# Design review: a nanobody against a ketosteroid isomerase-like protein

Target, a ketosteroid isomerase-like protein from Streptosporangiaceae: MRIDEFFATYAAALVAGDLDGIAAAYAYPCLILADDFSLAVQEAAEVKRAFDGAAERHRAQGLVGARPLVGAVDKVTERLVDVDVRWEYLDDGGVVRERDHYRYTLHLGEGGEAAIRVVVAIPG

Starting nanobody: QLQLVESGGGLVQAGGSMRLSCAASGSIDGNLHGWHRQAPGKQRELVAAIYDDKTRYDDSVKGRFTISRDNTKNTVYLQMNSLKVEDTAVYYCARFDLSRLSFDYWGQGTQVTVSS

The site spanned target strands and an adjoining helical surface. Binder Leu32, Arg56 and Phe96 gathered around target Phe37, while the CDR3 loop reached from the target's helical Ala50 and Phe51 to its strand residues Glu98, Asp100 and Tyr102. Numbering is sequential along each chain, not by an antibody scheme.

All structures and binding changes here were computed predictions, not experimental observations. Each step mutated the template, meaning the best design up to that point.

## 1. L98V and R100Y

Under L98V and R100Y, predicted binding was far worse. In the template's CDR3, Leu98 rested on target Ala50, while Arg100 formed salt bridges with target Glu98 and Asp100 and a backbone hydrogen bond to target Tyr102. Tyrosine could not supply that positive charge, a plausible cost, but the variant had no reliable pose and neither mutation was isolated.

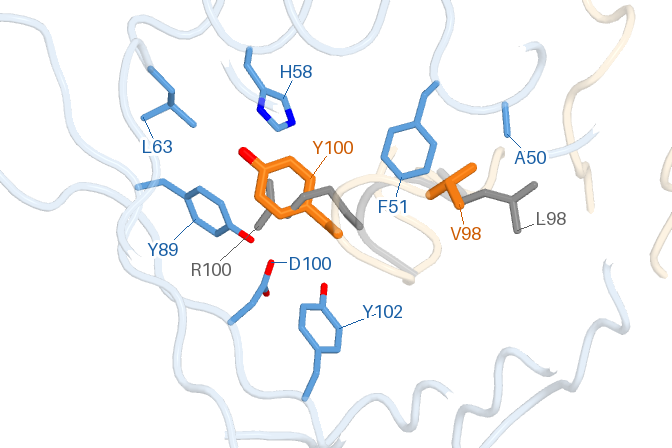
R100Y and L98V near target Ala50, Asp100 and Tyr102, with old side chains gray, new ones orange and target residues blue. In every panel, a dashed line is a polar contact in that particular model; a bond that most other predictions lack is treated as absent in the text.

## 2. L32I and R100D

L32I with R100D weakened predicted affinity. In CDR1, isoleucine kept leucine's contact with target Phe37. The aspartate replacing binder Arg100 lost the salt bridges and only grazed target Asp100 and Tyr102. Placing an acid beside an acidic patch probably hurt, despite new packing of binder Tyr51 on target Glu46 and binder Leu98 on target Phe51.

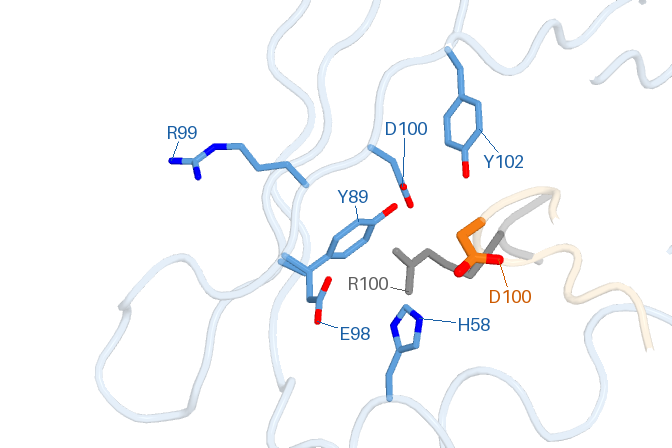
R100D beside target Glu98, Asp100 and Tyr102.

## 3. L32I and R100Y

Following L32I and R100Y, the binder was expected to bind far less tightly. No dependable pose emerged to show what became of the contacts with target Phe37 and the acidic patch. Both variants carrying tyrosine at binder position 100 had now fared badly, which cast suspicion on it without isolating it.

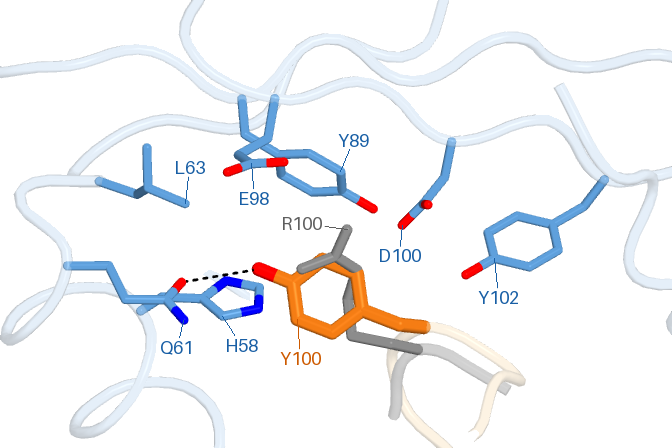
R100Y among target His58, Tyr89, Glu98 and Asp100.

## 4. Y51H and L101F

Scoring Y51H with L101F suggested poorer binding. Histidine in CDR2 still lay against target Leu39. In CDR3, Leu101 had fitted among target Ile32, Tyr102, Val119 and Ala121; phenylalanine kept all but Ala121. The salt bridge from binder Asp52 to target Arg49 also disappeared. The rigid ring may have suited this hydrophobic patch less well, though histidine could equally have been responsible.

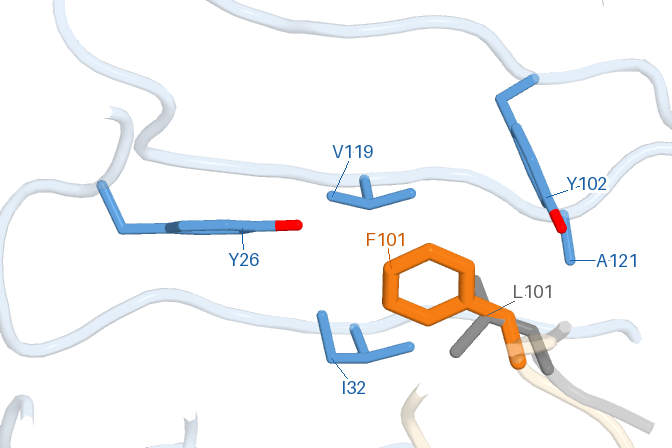
L101F with target Ile32, Tyr102, Val119 and Ala121.

## 5. D52W and L101Q

The predicted effect of D52W and L101Q on affinity was severely detrimental. Tryptophan removed the CDR2 charge that had paired with target Arg49, and glutamine put a polar amide where leucine had met the hydrophobic patch around target Ile32. Either could have been costly, but the variant could not be placed with confidence.

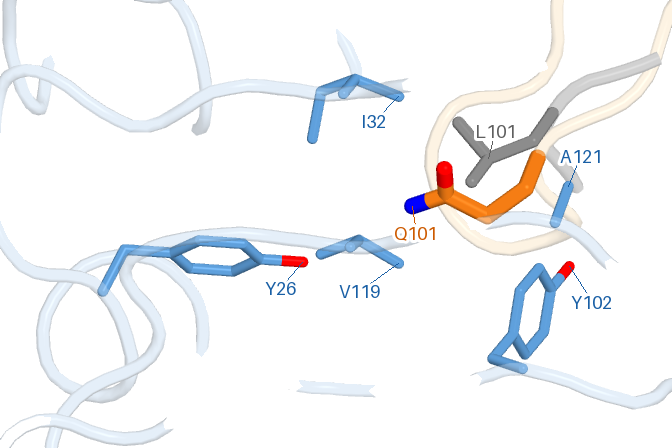
L101Q with target Tyr26, Ile32, Tyr102 and Val119.

## 6. G30D and R100L

Under G30D and R100L, modelled binding was far worse. Gly30 in CDR1 had only brushed target Arg49, whereas binder Arg100 had engaged the acidic patch, to which leucine could offer no charge. That made R100L the likelier cause, although there was no trustworthy pose to inspect.

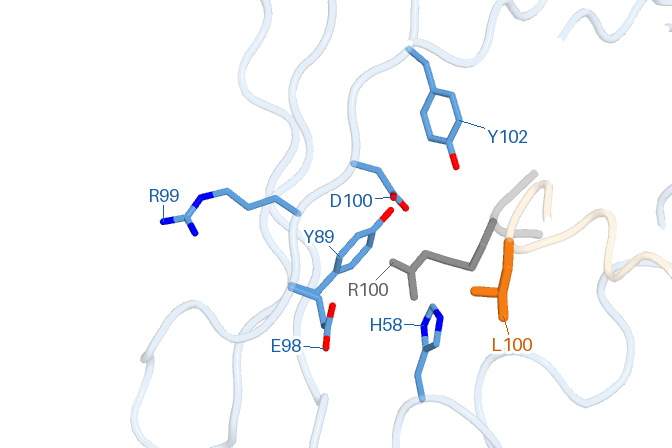
R100L near target Tyr89, Glu98, Asp100 and Tyr102.

## 7. G30D

G30D alone left predicted affinity about as it was. Unlike glycine, the aspartate packed against target Arg49 and formed a salt bridge with it, and binder Asp97 gained another with target Arg57. The cost of stripping water from these charges may have cancelled their benefit. The mutation was not kept, but its neutrality pointed to R100L as the damaging change in step 6.

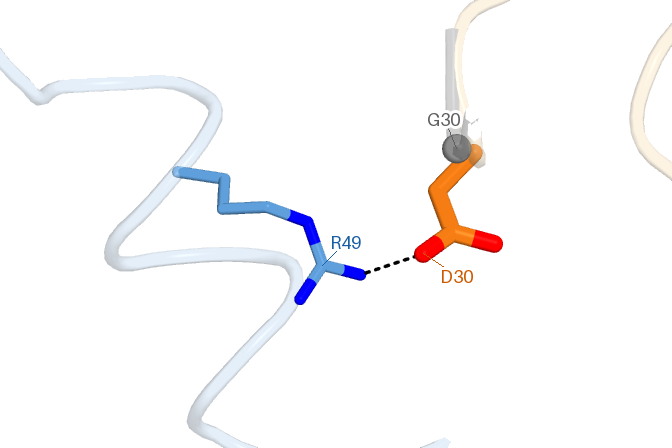
G30D beside target Arg49, with the old binder laid onto the new pose.

## 8. L32F

Following L32F, the binder was predicted to bind about as tightly as the template. The larger CDR1 side chain kept target Phe37 and reached target Leu39, but binder Arg95 came close to the similarly charged target Arg57. Extra packing and repulsion may have balanced out, and the template stayed unchanged.

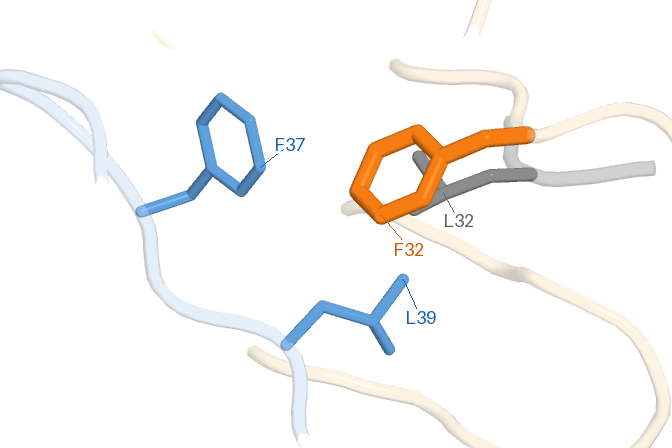
L32F with target Phe37 and Leu39.

## 9. R100N and L101I

Scoring R100N with L101I suggested essentially unchanged binding. Isoleucine preserved leucine's hydrophobic contacts. Asparagine gave up arginine's salt bridges and only skimmed target His58 and Tyr102, while binder Asp52 lost its pairing with target Arg49. The contacts did not explain why this was tolerated. The pair was not adopted, but it showed that arginine was replaceable, at least alongside L101I.

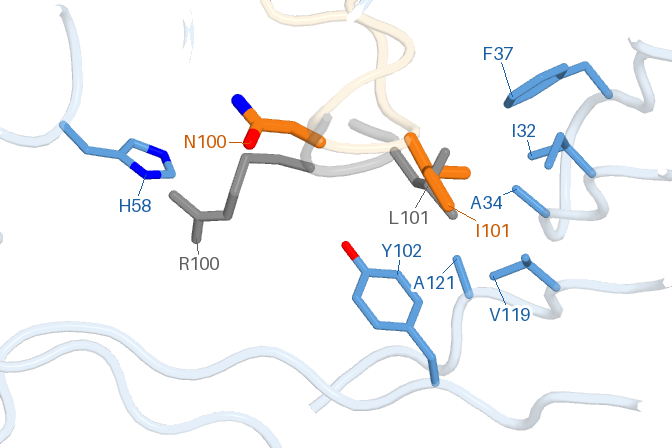
L101I and R100N with target Ile32, His58, Tyr102 and Val119.

## 10. F96E and R100L

The expected effect of F96E and R100L on affinity was strongly detrimental. Phe96 in CDR3 had packed against target Phe37, an unpromising partner for charged glutamate. With no reliable pose, and R100L already implicated in a large loss, the separate cost of F96E remained unknown.

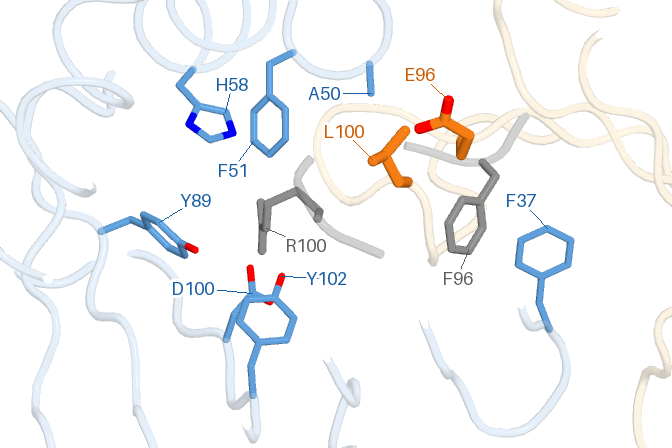
R100L and F96E near target Phe37, Asp100 and Tyr102, with the variant laid onto the earlier design's pose.

## 11. R56Q and L98M

Under R56Q and L98M, predicted binding was better, and this variant became the template. In CDR2, Gln56 retained arginine's packing on target Phe37 and added a hydrogen bond to the backbone of target Ser38. The longer, flexible Met98 in CDR3 reached target Ile32 and Phe51 as well as Ala50. Either mutation could have supplied the gain.

Elsewhere, framework Leu46 met target Phe37 and binder Ser99 hydrogen-bonded to target His58, while binder Leu101 slipped off target Ala121.

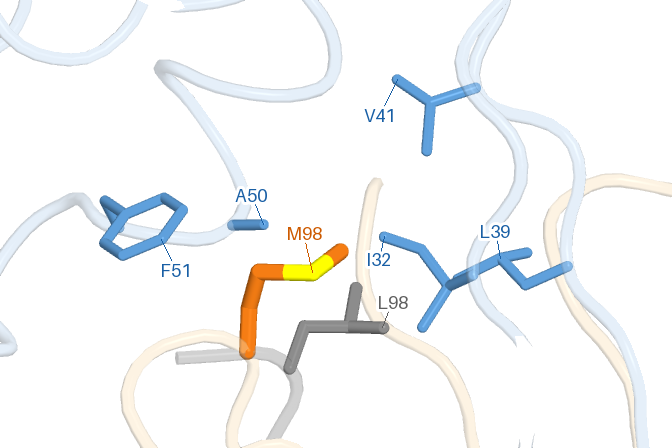
L98M among target Ile32, Leu39, Ala50 and Phe51.

## 12. N31H

N31H improved predicted affinity and was carried forward. Asn31 in CDR1 had made no consistent contact with the target, and histidine only just reached target Arg49. The gain belonged to this single mutation, but so faint a contact did not explain it.

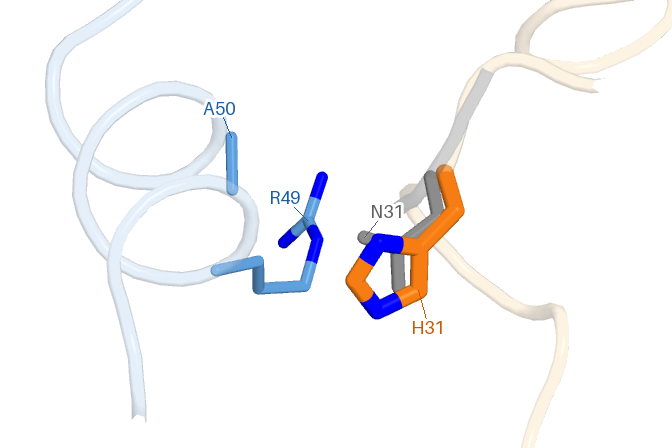
N31H near target Arg49 and Ala50.

## 13. M98L and R100H

Following M98L and R100H, the binder was expected to bind less tightly. Returning to leucine lost target Phe51. Histidine kept the backbone hydrogen bond to target Tyr102, but not arginine's salt bridges or its packing on target His58, Tyr89 and Asp100. Binder Ser99 and Tyr105 also lost hydrogen bonds, and binder Leu101 left target Ile32, suggesting that the pair loosened CDR3 more widely.

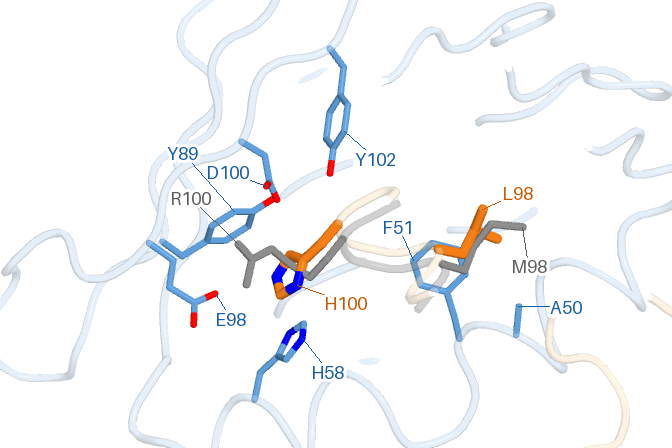
R100H and M98L with target Phe51, His58, Glu98 and Asp100.

## 14. F103W

Scoring F103W suggested roughly unchanged binding. Both aromatics at this CDR3 position lay against target Phe37, so the larger ring apparently added little. Binder Leu101 regained target Ala121 without evident benefit, and the template kept phenylalanine.

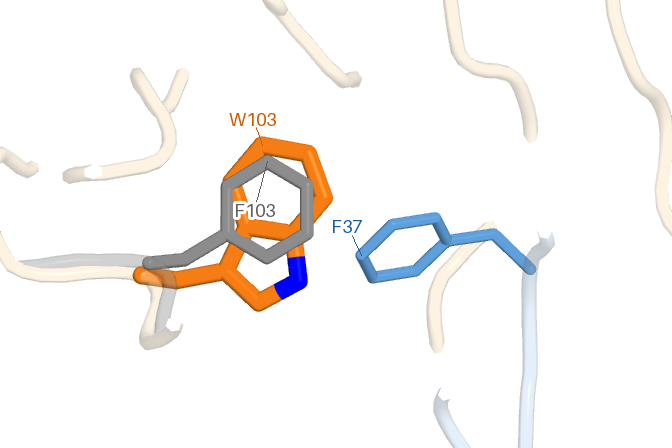
F103W beside target Phe37.

## 15. Q56S and D97Y

The computed effect of Q56S and D97Y on affinity was detrimental. Serine, probably too short, lost glutamine's contacts with target Phe37 and Ser38. In CDR3, tyrosine exchanged aspartate's salt bridge with target Arg57 for packing on target Ala54 and Arg57 and hydrogen bonds to Ala54 and His58.

Binder Asp104 took up the salt bridge, but binder Leu46 and Ser99 lost their packing on target Phe37 and Phe51, respectively. The loss could not be assigned to either mutation alone.

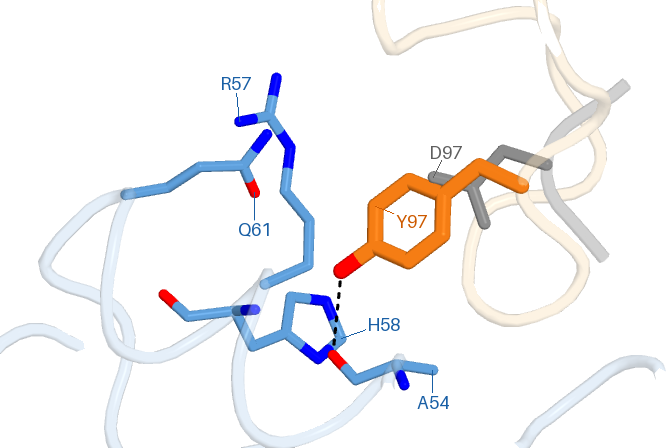
D97Y with target Ala54, Arg57, His58 and Gln61.

## 16. L32D and S99N

Under L32D and S99N, predicted binding was far worse. Aspartate lost leucine's contact with target Phe37 and scarcely reached target Leu39. Asparagine in CDR3 stayed on target Phe51 and replaced serine's hydrogen bond to target His58 with packing. Binder Tyr51 lost a hydrogen bond to target Glu46, although binder Asp52 recovered its salt bridge. A charge facing the hydrophobic strand was a plausible cause, but was not tested alone.

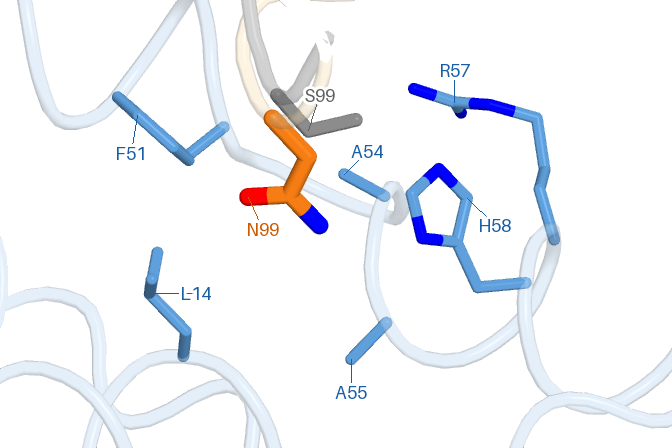
S99N among target Leu14, Phe51, Ala54 and His58.

## 17. L32M and S99Y

L32M with S99Y improved predicted affinity, and both entered the template. Methionine extended leucine's coverage of target Phe37 to Leu39. Tyrosine gave up serine's contact with target Phe51 and its hydrogen bond, settling against target Leu14, Ala54, His58 and Tyr89.

Binder Phe96 also reached target Leu39 and binder Asp97 hydrogen-bonded to target His58, while framework Leu46 left target Phe37. Fuller packing probably explained the gain, though each mutation's share was unknown.

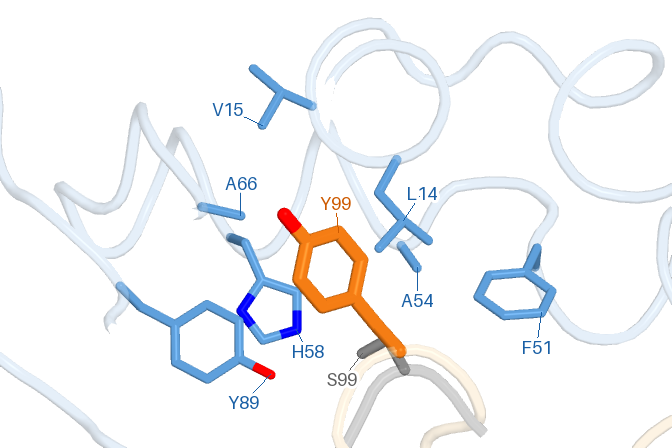
S99Y among target Leu14, Ala54, His58 and Tyr89.

## 18. G30I and D97Y

Following G30I and D97Y, the binder was predicted to bind less tightly. Isoleucine packed against target Arg49, which glycine had merely grazed. Tyrosine again traded the salt bridge with target Arg57 for packing and hydrogen bonds along the helix, and binder Arg100 lost contact with target His58. Both D97Y variants had lost ground despite added packing, hinting that aspartate suited this position better, but each carried a second mutation.

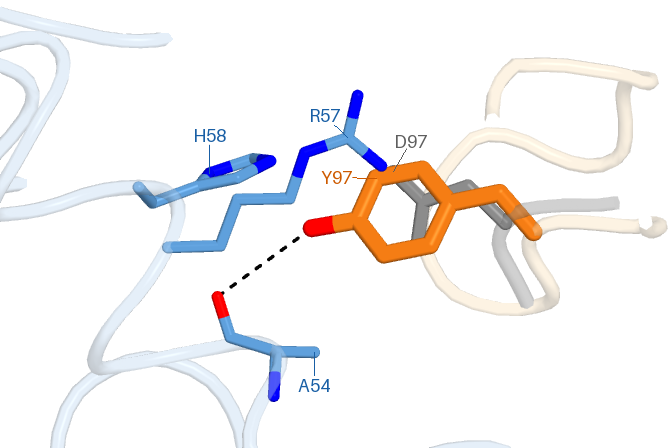
D97Y beside target Ala54, Arg57 and His58.

## 19. Y51L and M98Y

Scoring Y51L with M98Y suggested much poorer binding. Leucine at binder position 51 hardly reached target Leu39 and lacked a hydroxyl to bond with target Glu46. Tyrosine at binder position 98 kept target Ala50 and Phe51 but exchanged target Ile32 for Leu39. Binder Asp97 and Tyr105 both lost their hold on target Arg57, so the bulkier ring may have shifted CDR3, though Y51L could also have driven the loss.

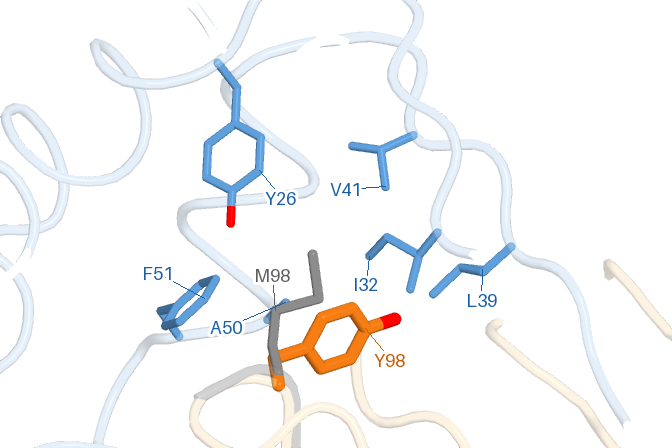
M98Y among target Ile32, Leu39, Ala50 and Phe51.

## The resulting design

The best design came from step 17. It carried N31H, L32M, R56Q, L98M and S99Y, and was predicted to bind far better than the start, with a confidently modelled interface.

Final sequence: QLQLVESGGGLVQAGGSMRLSCAASGSIDGHMHGWHRQAPGKQRELVAAIYDDKTQYDDSVKGRFTISRDNTKNTVYLQMNSLKVEDTAVYYCARFDMYRLSFDYWGQGTQVTVSS

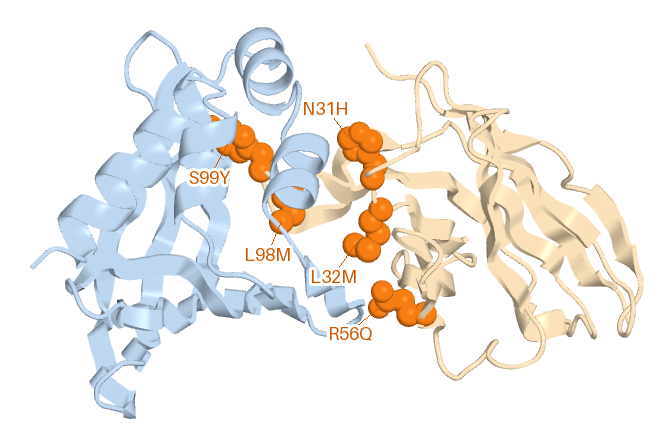
The whole final complex, with the target pale blue, the binder pale orange and side chains that differ from the start as orange spheres.

## What this target wants

The predictions favored hydrophobic cover over target Phe37 and Leu39, supplied by binder Met32, Tyr51, Phe96 and Phe103. Polar contacts flanked it, from binder Gln56 to the backbone of target Ser38 and from binder Tyr51 to target Glu46. Histidine was preferred to asparagine at binder position 31, for reasons that remained unclear.

CDR3 carried much of the interface. The favored loop had an acid at 97 facing target Arg57, flexible methionine at 98, a large aromatic at 99 and a branched aliphatic residue at 101. Arginine at binder position 100 complemented target Glu98 and Asp100, although asparagine was tolerated alongside L101I.

The predictions argued most clearly against leucine or tyrosine at binder position 100. With less certainty, because the mutations came in pairs, they disfavored acids at binder positions 32, 96 and 100, histidine at 100, glutamine or phenylalanine at 101, tyrosine at 97 or 98, tryptophan at 52, serine at 56 and replacement of Tyr51. An extra salt bridge or a larger ring did not by itself ensure better predicted binding.